# Reshaping an antibody around a target glutamate

A glutamate sits where a helix gives way to a loop on the Rap1a immunity protein domain-containing protein of Jwalphavirus jwalpha, putting a negative charge beside a patch of hydrophobic side chains. An antibody Fv covering this site was changed step by step, with each variant built from the working design, the best so far, and compared with it. All structures and binding effects here were computed, not measured.

Target sequence: MKTIIIALGLLFAANTLAAENTHKDAMQACIVQGEYASTLQQLRQKHSTMSLGVALEVIDGEFRGPKGQKKMLYATAEYVFSYGRWADHEDVSNAVLAYCIRGSNAGLKNQGTK

Starting antibody: VH: QVQLQESGPGLVKPSETLSLTCTVSGGSVSSSGVSWGWIRQPPGKGLEWIGSIYQGEVTLYNPSLKSRVTISVDTSKNQFSLKMNSMTAADTAVYYCARGDQLRDPNDPDSRILVFAYWGQGTLVTVSS VL: QSALTQPPSVSGAPGQRVAISCTGSSAKVLLGSYVHWYQQLPRTAPKLLIYGSDNRPSGVPDRFSGSQSGTSASLVITGLQPEDEADYFCQSFVIPRLRTVFGTGTKVTVL

The two are predicted to dock like this:
């Protein structure tokens, strides 16, 4: 199916290879968030004891990456748990992916004063 | 001082269900902040994670095995168990139980790292007619 | 189709340096996850050797070191000793799939 224009726009051919690699890494991170969201939603549907607290404990014990990426995993878990337990896991995944892509394009602009 | 010991049959017939138990001593199966796992190793081959149970009774399973695996905890006996249905010759392996502990990261004191720090000695299960 | 690939064997003479790689099959494996290393002496259970990619538990000699970059991790043994002859396994957690994965294993031979 059609590739989204935003993904193609990340190739900014006028920029360096480092800039291209940065956008490719950001897109890959968003794909990971979407897949994680799908997995969490499926576990909620399978296990009544699957809670936000359990999801956060797994992240804490298994994820090493930069603290910013860890915060993204927390945010994804919170977002998934804002959905109804029986929402379609692919819809939840697609919503997280879209949210992540939008945040990646604009996120650094929101570093505030203080 | 935590010790783990596997127990169960060493011989299982094809199509039967394997039932293994891990007895925990020097600690509690109900301890917070730990996980309990089953790992197997076919003779002469590598390690394969079967599944783990996390605090809050959430089980995670190897996708290739999850249709026939159940992990459970019996707090009254201080044990956790593995049941694996429909055994075949390919399931012949040494079966280990293990405890996943949260260890501190010396380079980041706020981080807790979950890792299989305690292992049982393993028990060989042979699937043969 | 293992998600973590290691060389089947490496060898070295006593005193030499050997390195064992642990490579994820895709960018989803090892990206952001801790990597742990286990030593398995013949006919024994695995023993934790390195945790959190580069930390040594108490009792592990400092000739063992670990590192991780991108989709690859490495265990290095310097000053190789005869007792280091064993199987070595890396282990990580695949975040999007929430599953534990062990590497294919490496036999270290001391010549």

Residues are numbered sequentially along each chain, without an antibody numbering scheme. The target's glutamate is Glu62.

## Step 1: Heavy-chain Gly56→Asp and Gln102→Phe, light-chain Phe93→Leu and Ile95→Val

In CDR-L3, Phe93 lay against target Val58 and Glu62, and Ile95 against target Tyr36, Phe63 and Leu73. Neither heavy-chain residue had a steady contact. Computed binding went down sharply, and no reliable pose emerged. Trimming two hydrophobic contacts may have hurt, but the four swaps could not be separated.

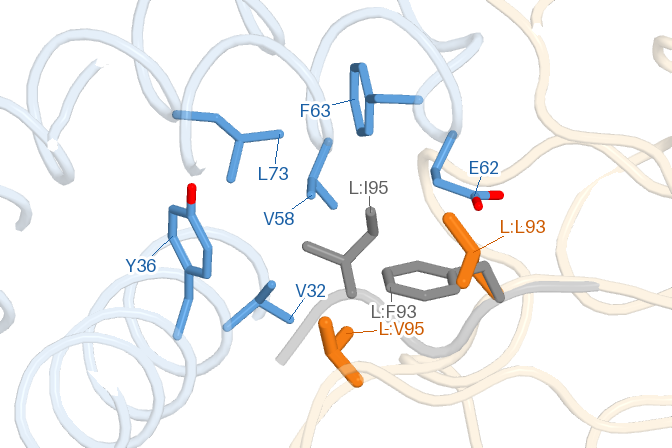
Light-chain Ile95→Val and Phe93→Leu overlaid on the earlier pose, with old side chains gray, new ones orange and target residues, including Tyr36, Val58 and Glu62, blue. Only one of the repeated predictions is pictured each time, with dashes for its possible hydrogen bonds; the text goes by what most predictions agree on, which may be fewer bonds.

## Step 2: Heavy-chain Tyr54→Pro, Leu60→Ala and Arg112→Tyr, light-chain Asp54→Phe

Heavy-chain Tyr54 touched target Val58 and hydrogen-bonded to Glu62. Heavy-chain Leu60 met target Leu43, Arg112 grazed target Asp60 and Gly61, and light-chain Asp54 formed a salt bridge with target Arg64. Predicted affinity was far lower. The variant could not be placed confidently, perhaps because so many contacting side chains changed together.

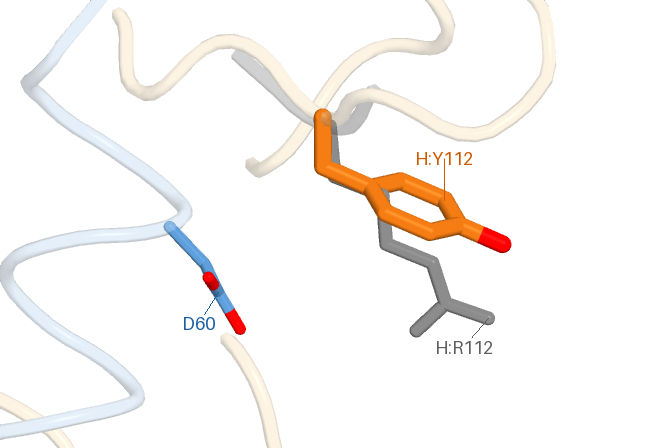
Heavy-chain Arg112→Tyr overlaid on the earlier pose, with target Asp60.

## Step 3: Heavy-chain Tyr61→Val, light-chain Pro96→Ala

Tyr61 in CDR-H2 brushed target Lys46. Pro96 in CDR-L3 rested on target Val32 and Glu35, its backbone hydrogen-bonded to Thr39. The pair was predicted to be beneficial and entered the working design. Ala96 kept only the backbone bond, and Val61 had no steady partner. Contacts were also lost elsewhere, leaving the gain unexplained.

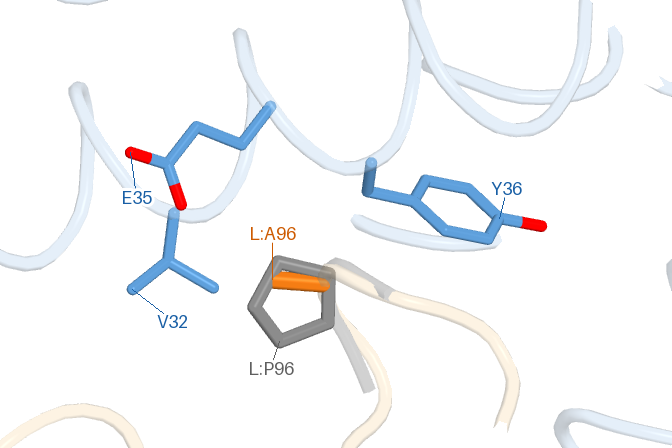
Light-chain Pro96→Ala with target Val32, Glu35 and Tyr36.

## Step 4: Light-chain Phe93→Tyr

This swap added a hydroxyl to the ring lying against target Val58 and Glu62. Predicted binding was greatly reduced, with no dependable pose. The site may lack room for an extra polar group.

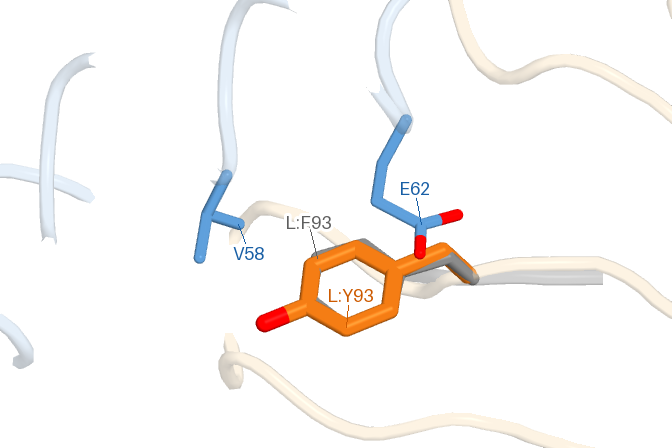
Light-chain Phe93→Tyr with target Val58 and Glu62.

## Step 5: Light-chain Lys28→Tyr

Lys28 in CDR-L1 leaned on target Glu35 and formed a salt bridge with it. Computed binding went up, and the swap was kept. Tyr28 found no steady partner, but light-chain Ile95 regained its contact with target Phe63. The benefit may have been indirect, and an exposed salt bridge is often worth little in water.

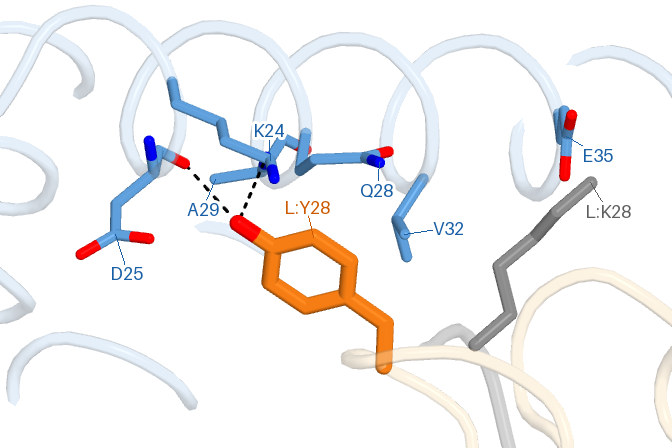
Light-chain Lys28→Tyr with target Asp25, Gln28, Val32 and Glu35.

## Step 6: Heavy-chain Leu60→Lys, light-chain Phe93→Leu

Leu60 in CDR-H2 touched target Leu43, while Phe93 covered target Val58 and Glu62. Together the swaps were predicted to be strongly deleterious, and the pose was uncertain. A charge at a hydrophobic contact, the missing ring or both could have been responsible.

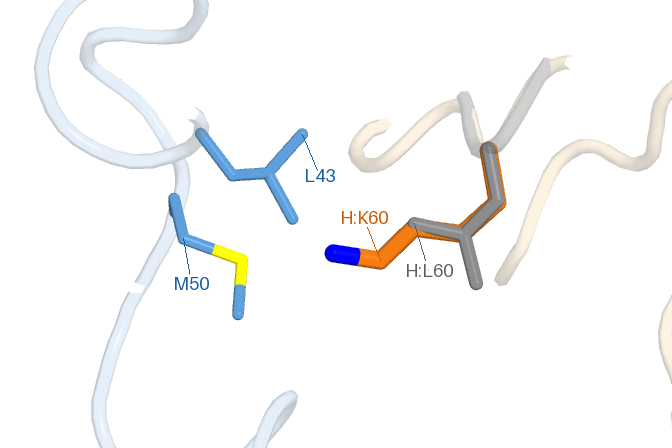
Heavy-chain Leu60→Lys overlaid on the earlier pose, with target Leu43 and Met50.

## Step 7: Heavy-chain Leu60→Ile

Here the leucine against target Leu43 became its isomer. Predicted binding was essentially unchanged, so leucine stayed. Isoleucine made the same contact, suggesting that either branching pattern fits.

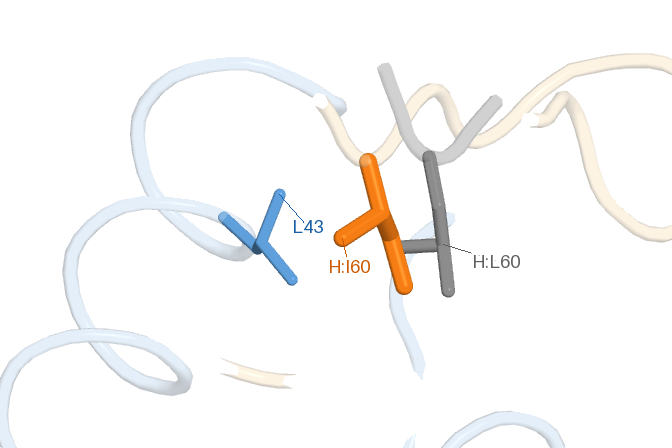
Heavy-chain Leu60→Ile with target Leu43.

## Step 8: Heavy-chain Gln55→Thr and Leu60→Arg, light-chain Tyr28→His and Ser33→Asn

Gln55 in CDR-H2 touched target Val54 and hydrogen-bonded to target Glu57. Leu60 met target Leu43, Ser33 met target Phe63, and Tyr28 had no steady contact. Predicted affinity was much lower, with no trustworthy pose. Charged arginine beside Leu43 was one plausible cause among several.

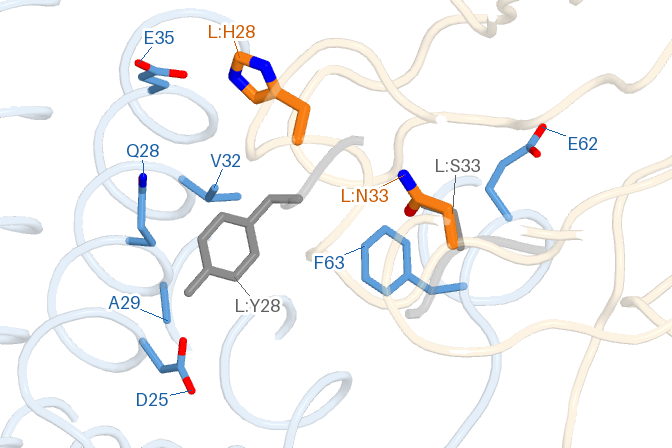
Light-chain Tyr28→His and Ser33→Asn overlaid on the earlier pose, with target Val32, Glu35, Glu62 and Phe63.

## Step 9: Heavy-chain Gln55→Glu and Leu114→Phe, light-chain Leu31→Ser and Ala96→Pro

Gln55 hydrogen-bonded to target Glu57, and Leu114 in CDR-H3 held target Gly61 through packing and a backbone bond. Leu31 skimmed target Phe63 and Gln69, while the Ala96 backbone bonded to target Thr39. Computed binding dropped steeply. Without a reliable pose, repulsion from Glu57 and crowding at Gly61 remained guesses.

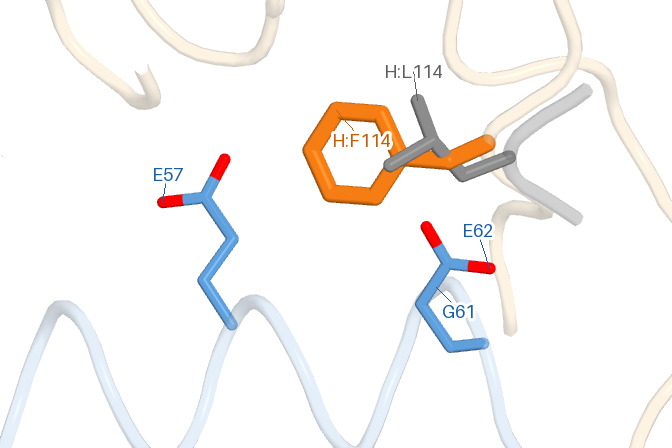
Heavy-chain Leu114→Phe with target Glu57, Gly61 and Glu62.

## Step 10: Heavy-chain Ser111→Thr

Ser111 in CDR-H3 only just reached target Lys70. The swap was predicted to be deleterious. Thr111 had no steady contact, and although contacts appeared elsewhere, light-chain Tyr34 lost its packing on target Gly61 and its backbone bond to Glu62. The added methyl may have shifted neighbouring loops.

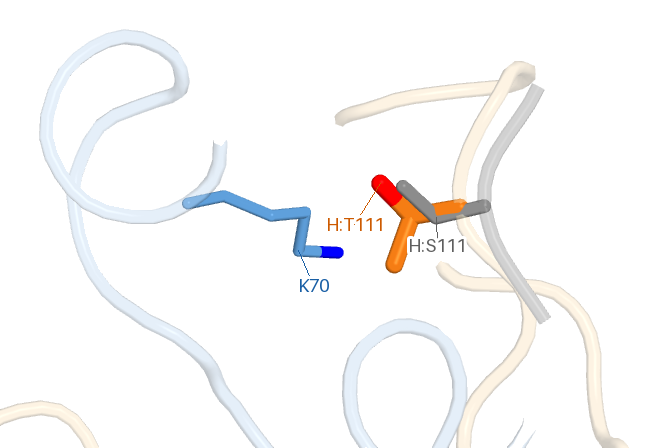
Heavy-chain Ser111→Thr with target Lys70.

## Step 11: Light-chain Phe93→Asn

A small amide replaced the ring against target Val58 and Glu62. Predicted binding was severely reduced, and no convincing pose was found. Asparagine probably could not supply the same broad nonpolar surface.

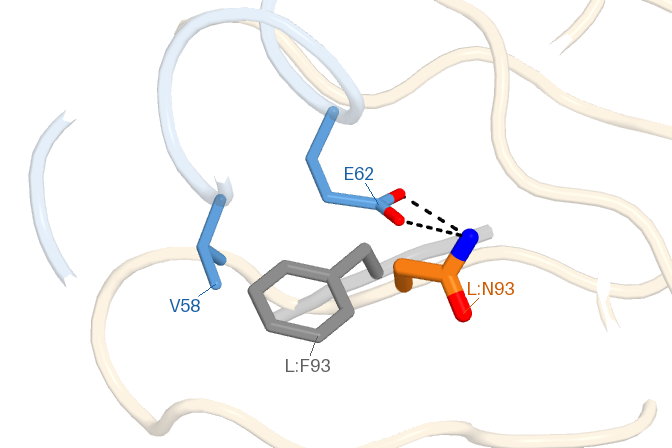
Light-chain Phe93→Asn with target Val58 and Glu62.

## Step 12: Heavy-chain Thr59→His and Arg112→Thr

The backbone of Thr59 in CDR-H2 hydrogen-bonded to target His47, and Arg112 lightly touched target Asp60 and Gly61. Computed binding fell a long way, leaving the pose unresolved. These modest contacts did not explain so large a loss.

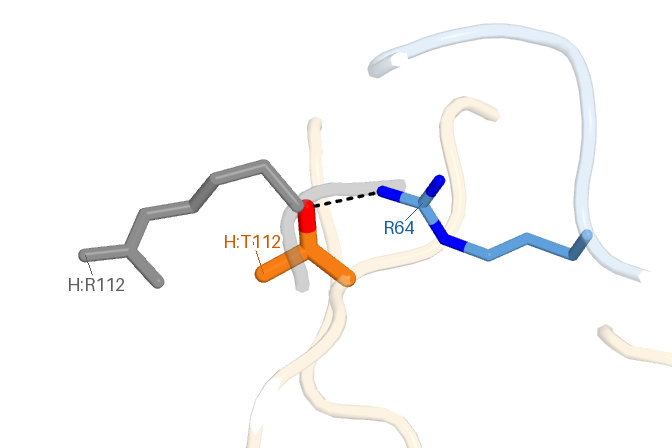
Heavy-chain Arg112→Thr with target Arg64.

## Step 13: Light-chain Leu31→Ala, Ser33→Glu, Tyr34→His and Thr100→Lys

In CDR-L1, Leu31 grazed target Phe63 and Gln69, and Ser33 rested on Phe63. Tyr34 spanned target Gly61 to Arg64, with a backbone bond to Glu62. Thr100 in CDR-L3 had no steady partner. Predicted affinity was higher, and all four swaps were carried forward.

Lys100 formed a salt bridge with target Glu62. His34 kept the backbone bond but covered less of the target, Ala31 and Glu33 made glancing contacts, and heavy-chain Gln102 gained a hydrogen bond to target Glu57. The new charge pair was a plausible contributor, though it was never tested alone.

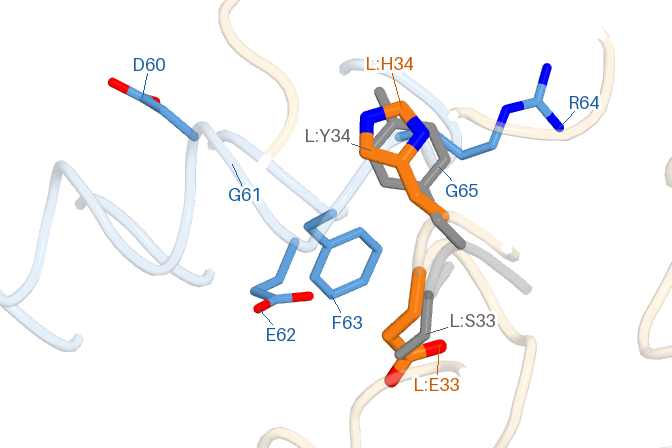
Light-chain Tyr34→His and Ser33→Glu with target Asp60 through Gly65.

## Step 14: Light-chain Phe93→Leu

The ring on target Val58 and Glu62 gave way to leucine, this time with no other swap. The change was predicted to be highly deleterious. Leu93 still touched Glu62 but no longer Val58, and new CDR-L1 contacts did not compensate. Leucine was probably too short to span both residues.

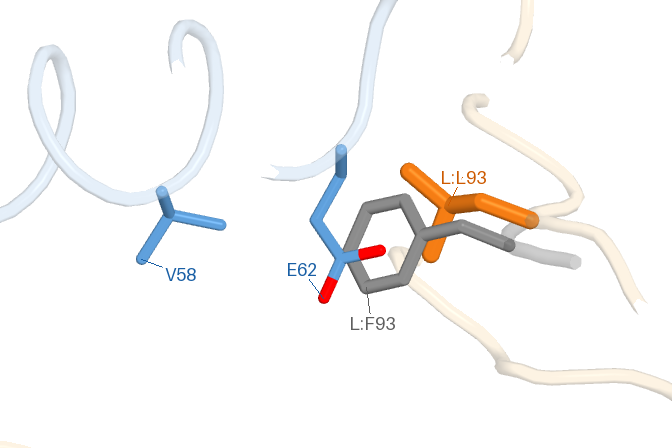
Light-chain Phe93→Leu with target Val58 and Glu62.

## Step 15: Heavy-chain Gly100→Gln

Gly100 in CDR-H3 made no steady contact with the target. Predicted binding improved, and glutamine joined the working design. It only brushed target Glu62, but heavy-chain Glu57 and Val58 gained contacts with target Thr49, and light-chain Tyr28 reached target Ile31. Replacing a flexible glycine may have adjusted how the antibody sat.

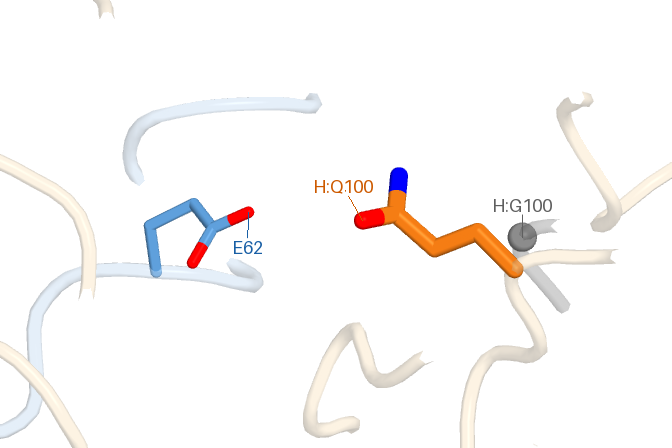
Heavy-chain Gly100→Gln with target Glu62.

## Step 16: Light-chain Ala96→Pro

Ala96, whose backbone bonded to target Thr39, reverted to the starting residue. Computed binding went down. Proline kept the bond and again touched target Val32 and Glu35, but CDR-H2 contacts rearranged, with some packing on target Thr49 and Val54 lost. Its rigid ring may have imposed a poorer overall fit, suggesting that alanine contributed in step 3.

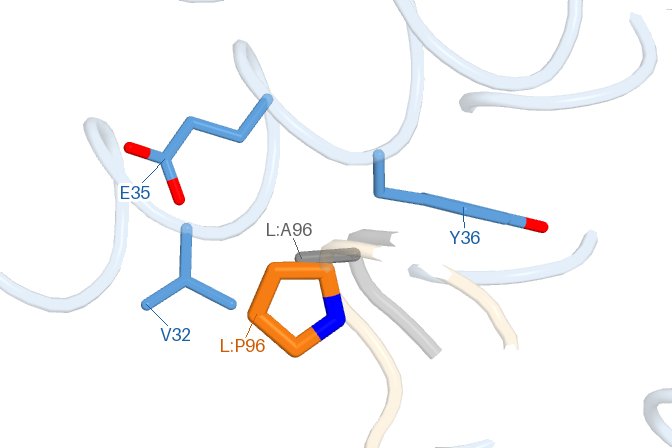
Light-chain Ala96→Pro with target Val32, Glu35 and Tyr36.

## Step 17: Light-chain His34→Tyr

His34 lay against target Glu62 and Arg64 and shared a backbone bond with Glu62. Restoring tyrosine was predicted to be neutral, so histidine remained. Tyr34 kept the bond and added packing on target Gly61 and Phe63, which apparently brought little net benefit.

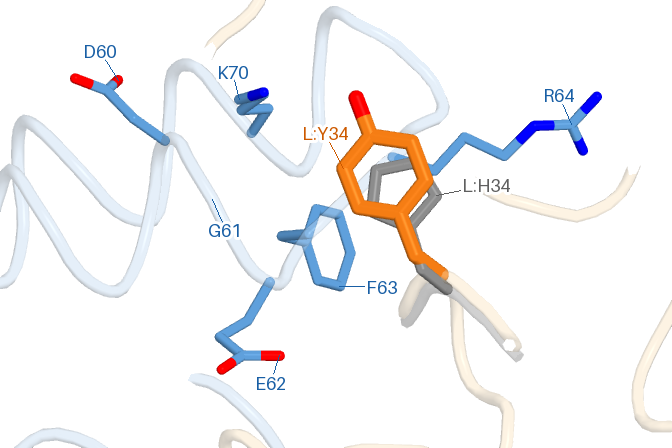
Light-chain His34→Tyr with target Asp60 through Arg64 and Lys70.

## The resulting antibody

The best design came from step 15: VH: QVQLQESGPGLVKPSETLSLTCTVSGGSVSSSGVSWGWIRQPPGKGLEWIGSIYQGEVTLVNPSLKSRVTISVDTSKNQFSLKMNSMTAADTAVYYCARQDQLRDPNDPDSRILVFAYWGQGTLVTVSS VL: QSALTQPPSVSGAPGQRVAISCTGSSAYVLAGEHVHWYQQLPRTAPKLLIYGSDNRPSGVPDRFSGSQSGTSASLVITGLQPEDEADYFCQSFVIARLRKVFGTGTKVTVL

It carried heavy-chain Tyr61→Val and Gly100→Gln, plus light-chain Lys28→Tyr, Leu31→Ala, Ser33→Glu, Tyr34→His, Pro96→Ala and Thr100→Lys. Its predicted affinity was far higher than the starting antibody's, and its interface was modelled with confidence.

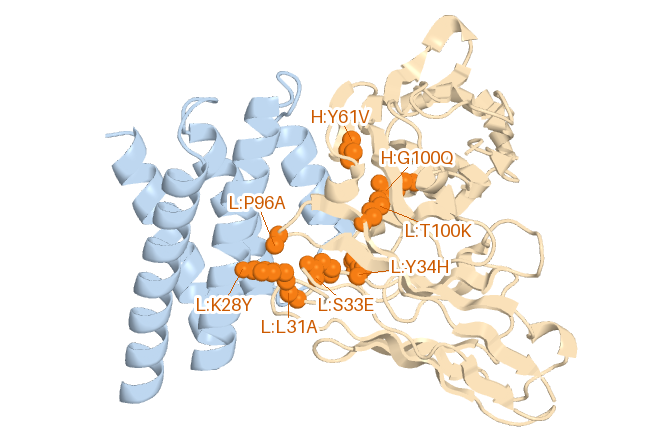
The whole final complex, with the target pale blue, the antibody pale orange and side chains that differ from the start as orange spheres.

## What this target wants from a binder

The predictions most clearly favored phenylalanine at light-chain 93, spanning target Val58 and Glu62. Tyrosine, asparagine and leucine each carried a large computed penalty. The favored design also placed aliphatic side chains on hydrophobic surfaces: light-chain Ile95 and Leu98 around target Tyr36, and heavy-chain Leu60, where isoleucine served equally, on target Leu43. Heavy-chain Tyr54 and Val58 covered target Val54.

Backbone bonds from heavy-chain Leu114 and light-chain Gly32 and His34 held the target's Gly61 to Gly65 stretch, with either histidine or tyrosine accepted at position 34. Target Glu62 and Glu35 met positive charges from light-chain Lys100 and Arg97, and target Glu57 met heavy-chain Gln55, although none of these pairings was tested separately.

The predictions also preferred tyrosine to lysine at light-chain 28 and glutamine to glycine at heavy-chain 100. They argued against proline at light-chain 96 and threonine at heavy-chain 111. Putting a positive charge at heavy-chain 60 or replacing heavy-chain Arg112 looked risky too, but that evidence came only from combined swaps.